# Shaping a nanobody against a DUF433 domain

The site considered here, on a bacterial DUF433 domain-containing protein, posed a problem of mixed chemistry. Its helices and loops placed methionines and tyrosines among aspartates and arginines, so a binder had to cover nonpolar surface without leaving charged groups buried and unpaired. All structures and binding effects described here were computed, and however reasonable they seem, none was measured.

Target sequence: MATAGEADLSRITVVPGQRSGQPCIRGLRVTVWDVLDMLASGMTEDEILRDYPYLEKADFPAVYAYASQTGRERILR

Starting nanobody (VHH): EVQLLESGGGLVQPGGSLRLSCAASGFIVRFRPMSWVRQAPGKGPEWVSGIEAFDGITYYADSVKGRFTISRDNSKNTLYLQMNSLRAEDTAVYYCARVRDPDLLGTPPSDYRGQGTLVTVSS

The predicted pose of the binder on its target:
């Protein structure tokens, strides 16, 4: 669970040429969408952190905030 | 428990084709980089091909480029290696492997591999 005031969106990075410019996490090759796909498959945050030790607990609120803002913008356009 | 089960090996003539399969359980293949490694009799292991997690970008050793194709079927949780234009030097036990470093690149080293499937290319 994340609050919009505490989610650190600076954790979300866009690097030209990396993952076709998709939003990634702290310069890693893992995208926001990859994390959401893992959660949608039924993995918990703890399971993801165990399998992907370069991810951090604080990454998840940033993913959620980014996805939430992006999803609203697409729907409201 | 992670398990990888290779199949599809056999005896084939030079110039022939085979498709190897690797059924995975205990993890979701799409979420990890995967590779094929082969070991010819009396030789050390040789990396053949890799596929990145998620995007599925593929990589090949120079010795197989243009002849082999790595792919996966995420609905069956299965990795494949299509081998065309086979040569005697392709004779080896072929292993599918899960890449140890989850950074999305399908290159060694590996943390799990199967028991292997034998491919023999002989006239």
């Amino acid at each position: 669970m994340a609050t919009a005031g505490e989610a650190d969106l600076s954790r979300i990075t866009v690097v030209p040429g990396q993952r076709s410019g998709q939003p990634c996490i702290r310069g890693l090759r893992v995208t926001v969408w990859d994390v959401l796909d893992m959660l949608a498959s039924g993995m918990t945050e703890d399971e993801i952190l165990r399998d992907y030790p370069y991810l951090e607990k604080a990454d998840f609120p940033a993913v959620y905030a980014y996805a939430s803002q992006t999803g609203r913008e697409r729907i409201l356009r | 428990e992670v398990q990888l089960l290779e199949s599809g090996g056999g005896l084939v003539q030079p110039g022939g084709s085979l498709r190897l399969s690797c059924a995975a359980s205990g993890f979701i293949v799409r979420f990890r980089p995967m590779s094929w490694v082969r070991q010819a009799p009396g030789k050390g292991p040789e990396w053949v091909s890799g596929i990145e997690a998620f995007d599925g970008i593929t990589y090949y050793a120079d010795s197989v480029k243009g002849r082999f194709t790595i792919s996966r079927d995420n609905s069956k949780n299965t990795l494949y290696l299509q081998m065309n234009s086979l040569r005697a030097e392709d004779t080896a036990v072929y292993y599918c492997a899960r890449v140890r470093d989850p950074d999305l690149l399908g290159t060694p080293p590996s943390d799990y591999r199967g028991q292997g499937t034998l491919v023999t290319v002989s006239s």

Numbering runs sequentially along each chain and follows no antibody scheme. Each candidate carried swaps in the nanobody and was compared with its parent, the best design up to that point.

## The helical face and its flanks

The first candidate combined F31Q and F54R. In the parent, F31 of CDR1 lay against target D37, M38, S41 and M43 and made a backbone hydrogen bond to target Y52, while F54 of CDR2 rested on target D34 and M38. Computed binding went down. In a shifted pose, Q31 kept the M38 and Y52 contacts and hydrogen-bonded to S41, and R54 formed a salt bridge with D34 but came close to target R19. Lost nonpolar packing and charge repulsion may have outweighed the new polar contacts.

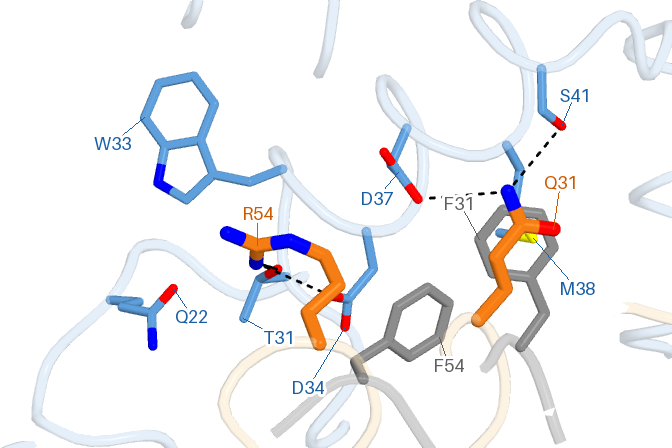
F31Q and F54R near target D34, D37, M38 and S41, with old side chains in gray, new ones in orange and target residues in blue. Here and below, any dashes link polar atoms that lie close in one sampled model; only those that persist from model to model count as bonds in the text.

I28T, R30N, F31L and P102N came next. Besides changing F31, they altered a light touch of I28 on target S41, the salt bridge from R30 to target D37, and the packing of CDR3 residue P102 against target Y52 and Y54. The set was predicted to be severely damaging. No reliable pose emerged, and the loss could not be assigned to one swap.

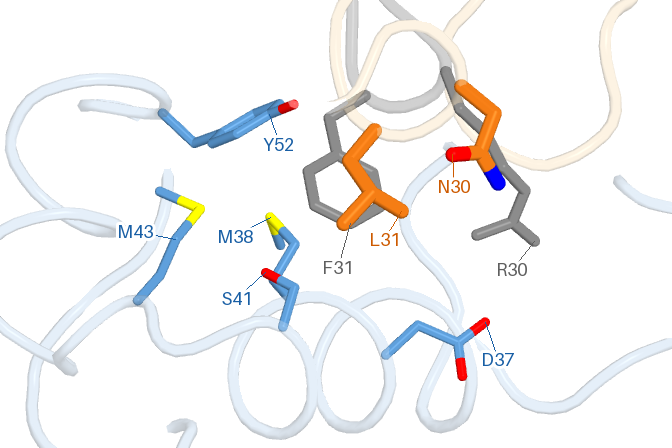
F31L and R30N beside target D37, M38, S41, M43 and Y52.

E52M removed a CDR2 carboxylate paired with target R29, and the accompanying D101F replaced a CDR3 residue that grazed target Y54. The pair was predicted to be tolerated, with no clear gain, and the parent was kept. Neither new side chain held a steady contact. Salt bridges appeared from binder R32 to target D51 and from binder D55 to target R29, perhaps compensating for the one lost.

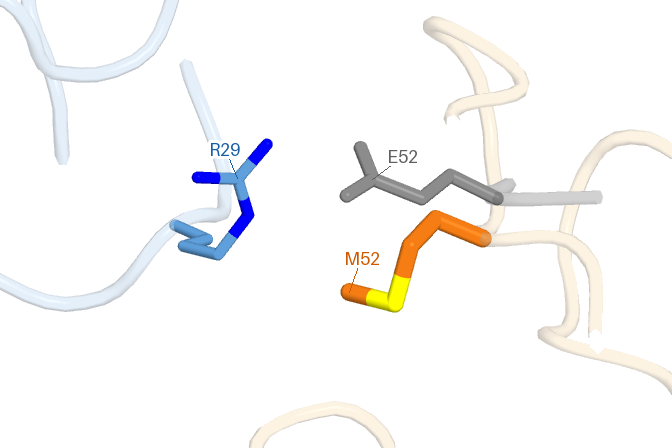
E52M next to target R29.

F31W enlarged the ring lying over target M38 and M43, while D101Y changed the residue bordering target Y54. Computed binding fell steeply, and the complex could not be modelled with confidence. The indole may have fitted poorly where phenylalanine had sat, although the tyrosine could also have contributed.

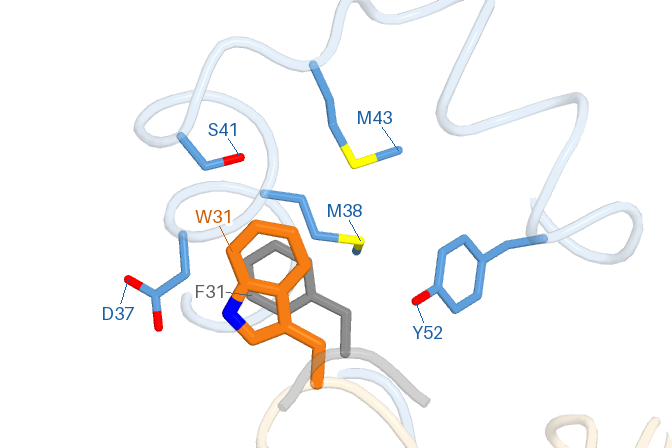
F31W among target D37, M38, S41, M43 and Y52.

Another candidate carried R32K, E52H, I57E and D103A. Binder R32 had leaned on target Y52, E52 had paired with target R29, D103 had brushed that same arginine, and I57 had no stable partner. The result was inferior by the score. Its pose was uncertain, but removing both carboxylates near R29 plausibly weakened the attraction there.

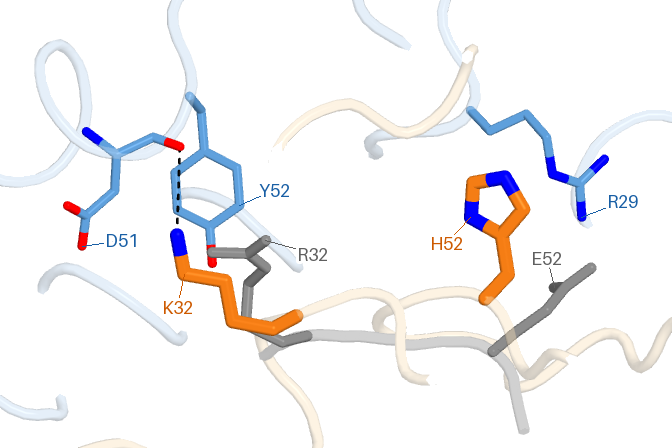
R32K and E52H with target R29, D51 and Y52.

F31S put a small hydroxyl side chain in place of the ring on the target helix, and D103V removed the marginal contact with target R29. Computed binding went down sharply, leaving no dependable pose. Serine probably could not cover the methionine surface as phenylalanine had.

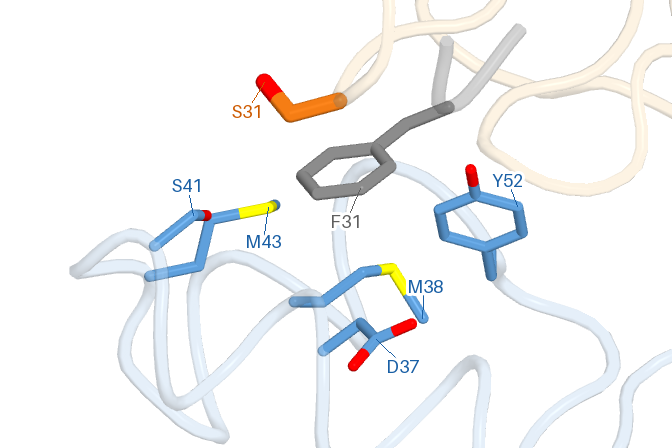
F31S facing target D37, M38, S41, M43 and Y52.

## CDR2 and the surface around target R19

F54W and D55T changed neighbouring residues, the first packed against target D34 and M38 and the second salt-bridged to target R19. Together they were predicted to be highly damaging. Without a trustworthy pose, the larger ring and the lost charge were both possible causes.

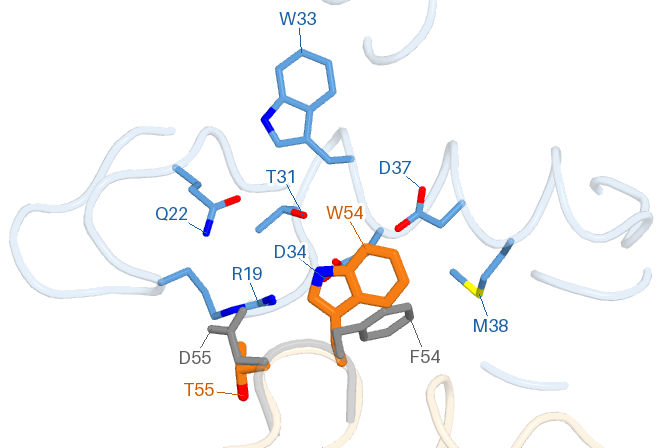
F54W and D55T laid onto the parent's pose, near target R19, D34, D37 and M38.

F54V shortened the side chain on target D34 and M38, and D103G removed the one skimming target R29. This candidate was far inferior by the score and could not be placed reliably. Valine may have lacked the necessary reach, while glycine may have loosened CDR3.

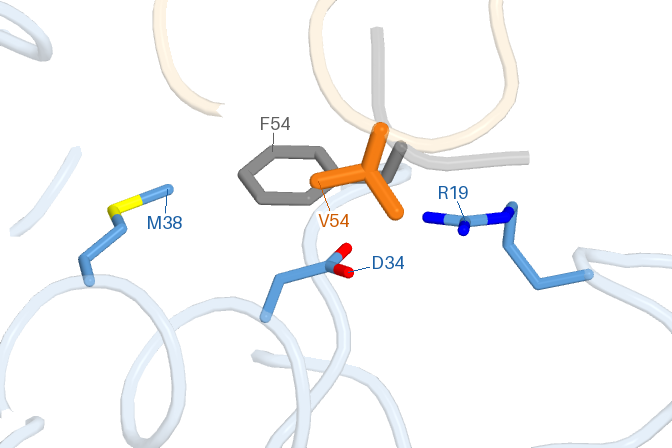
F54V beside target R19, D34 and M38.

F54H with D55Q substituted a polar ring for the one over target M38 and a neutral amide for the partner of target R19. A large drop in computed binding followed. The pose was again unresolved, so weaker packing and a lost ion pair remained inferences.

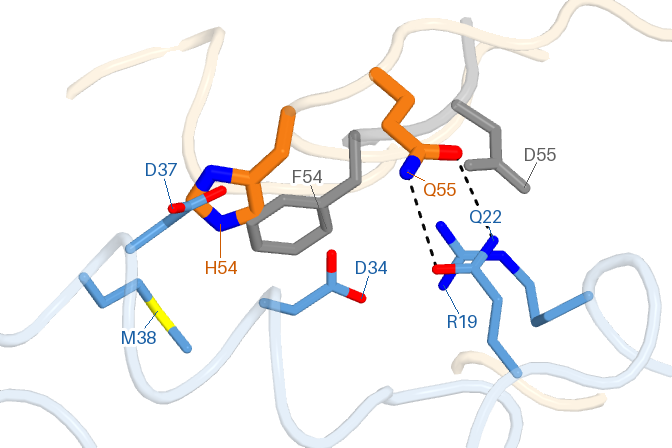
F54H and D55Q near target R19, Q22, D34, D37 and M38.

## The target segment from D51 to Y54

R32Y was paired with D101F, replacing the CDR1 arginine on target Y52 and the CDR3 aspartate at the edge of target Y54. Computed binding went up, and this candidate became the parent. Y32 packed against target D51 and hydrogen-bonded to it, while F101 covered target Y52 and Y54. Binder F54 also reached target Y52, and binder D55 paired with target R29. Because D101F had made no steady contact alongside E52M, its aromatic packing appeared to depend on the surrounding residues.

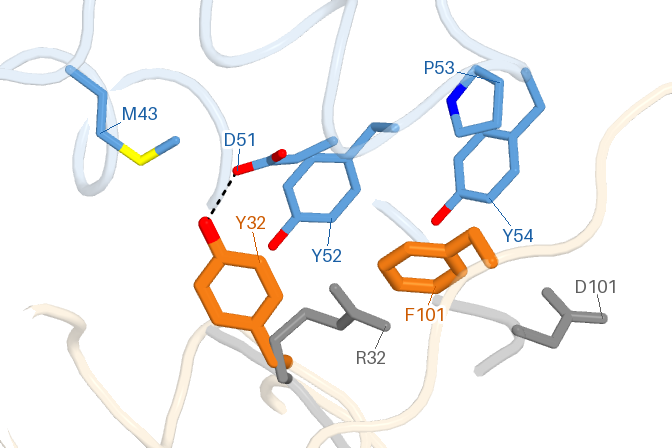
R32Y and D101F with target M43, D51, Y52, P53 and Y54.

On this parent, F31Y, Y32L, F54P and R98N were introduced together. The rings at 31 and 54 had shared target M38, Y32 had bonded to target D51, and R98 of CDR3 had only just reached that aspartate. The combination was predicted to be very damaging and gave no credible pose. Disturbing so much aromatic packing at once was a likely cause.

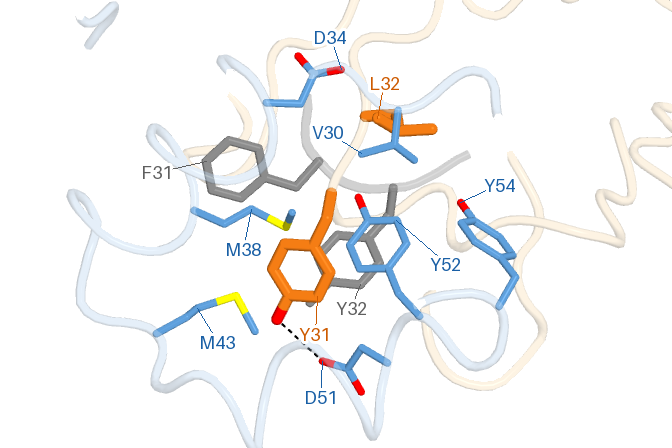
F31Y and Y32L near target M38, M43, D51 and Y52.

V99I, R100K, D103E and P109A all altered CDR3 residues that lacked a persistent target contact. The candidate proved superior by the score, and all four swaps were carried forward. K100 now lay against target P53, the other three still had no steady partner, and F101 lost its packing on target Y52. The lysine's methylene groups may have suited the proline ring, but the contacts did not fully explain the gain.

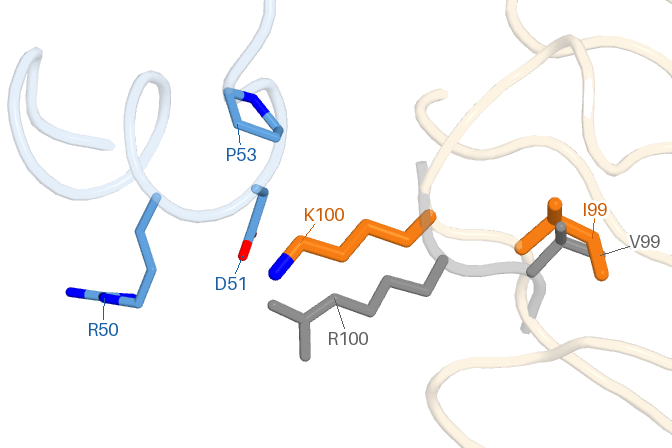
R100K and V99I with target R50, D51 and P53.

## The rings around target M38

F54W was then combined with G106K. F54 had been touching target D34, M38 and Y52, whereas G106 in CDR3 had no regular contact. The pair was predicted to be advantageous and gave the new parent. W54 packed against target R19, D34 and M38, and K106 found no steady partner. The broad indole may have suited the arginine's flat side chain. This cast suspicion on D55T in the earlier tryptophan candidate, although the parents differed and neither candidate isolated F54W.

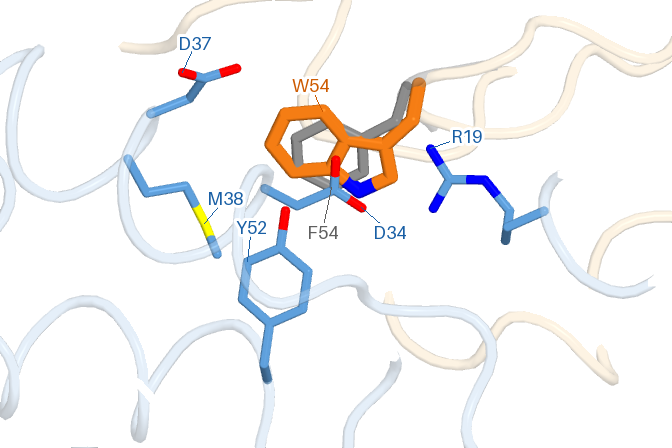
F54W among target R19, D34, D37, M38 and Y52.

I28P, W54R, D55G and F101M followed. In the parent, I28 grazed target S41, W54 and D55 both engaged target R19, and F101 rested on target P53 and Y54. Computed binding went far down, with no well-defined pose. Adding a positive charge near R19 while removing its acidic partner was probably unfavorable, whatever the other swaps cost.

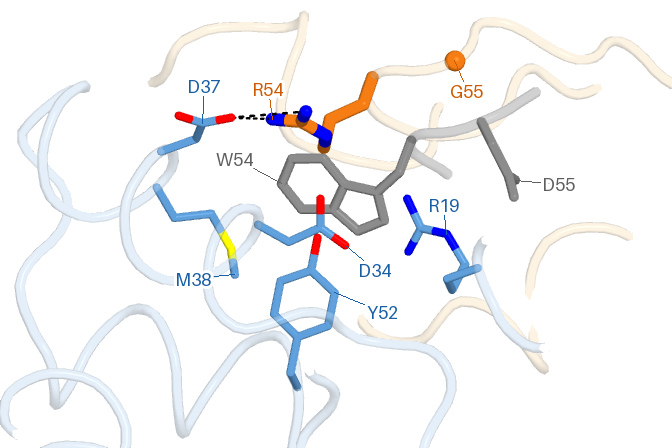
W54R and D55G near target R19, D34, D37 and M38.

F31L replaced the ring over target M38 and M43, while R98E reversed a charge that by now formed a salt bridge with target D51. By the score, the candidate was greatly inferior. Its geometry was uncertain, but glutamate would be expected to repel D51, and leucine may not have reproduced the ring's flat contact.

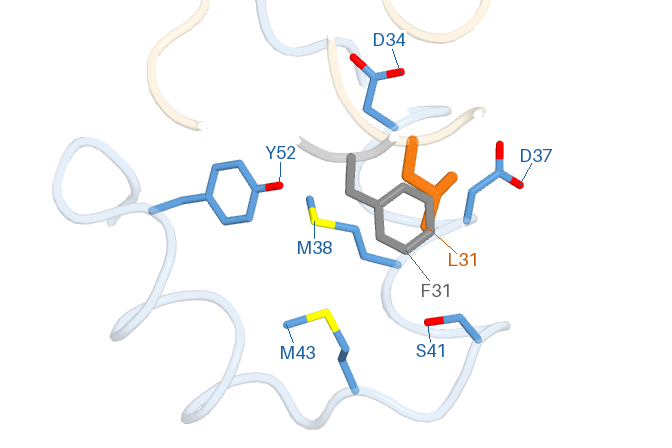
F31L beside target D37, M38, S41, M43 and Y52.

F31P and W54L exchanged both rings on target M38 for aliphatic residues. The swaps were predicted to be strongly damaging, and no convincing pose was found. Hydrophobic character alone seemed insufficient, and proline may also have distorted the CDR1 backbone.

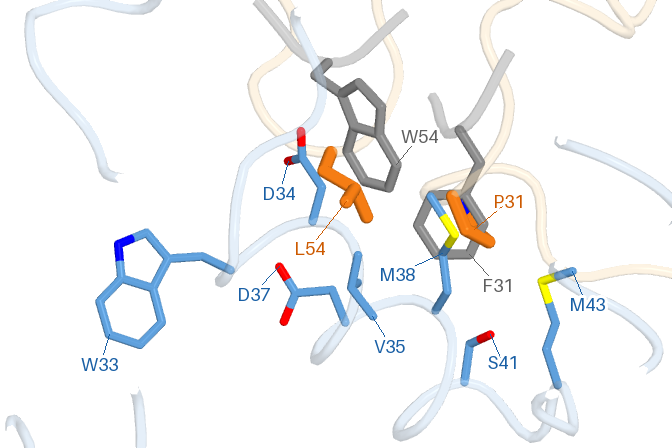
F31P and W54L with target D34, D37, M38, S41 and M43.

## The interface as a whole

The best design was the one produced by F54W and G106K, which also retained R32Y, V99I, R100K, D101F, D103E and P109A. Its computed binding was far above that of the starting nanobody, and its interface was modelled with confidence.

Final sequence: EVQLLESGGGLVQPGGSLRLSCAASGFIVRFYPMSWVRQAPGKGPEWVSGIEAWDGITYYADSVKGRFTISRDNSKNTLYLQMNSLRAEDTAVYYCARIKFPELLKTPASDYRGQGTLVTVSS

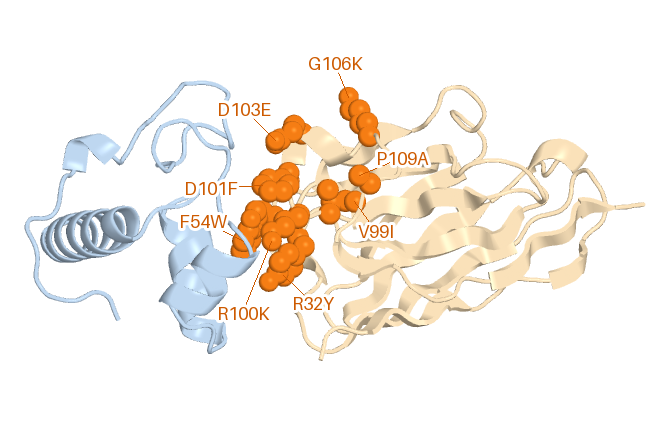
The whole final complex, with the target in pale blue, the binder in pale orange and the side chains that differ from the start as orange spheres.

The predictions favored an aromatic core over target M38, with phenylalanine at binder position 31 and tryptophan at 54. Beside it, they favored a hydrogen-bonding tyrosine at 32 for target D51, with binder K100, F101 and P102 supplying packing surface for target P53 and Y54. Complementary charges surrounded these contacts: binder R30 met target D37, binder D55 met target R19, and binder R98 met target D51.

Every candidate that replaced F31, removed the charge of D55, or put a smaller or positively charged residue at 54 had lower computed binding. Since the swaps always came in groups, these patterns did not establish individual effects, but they marked the changes to avoid. What the predictions favored overall was well-fitted aromatic packing bordered by paired charges.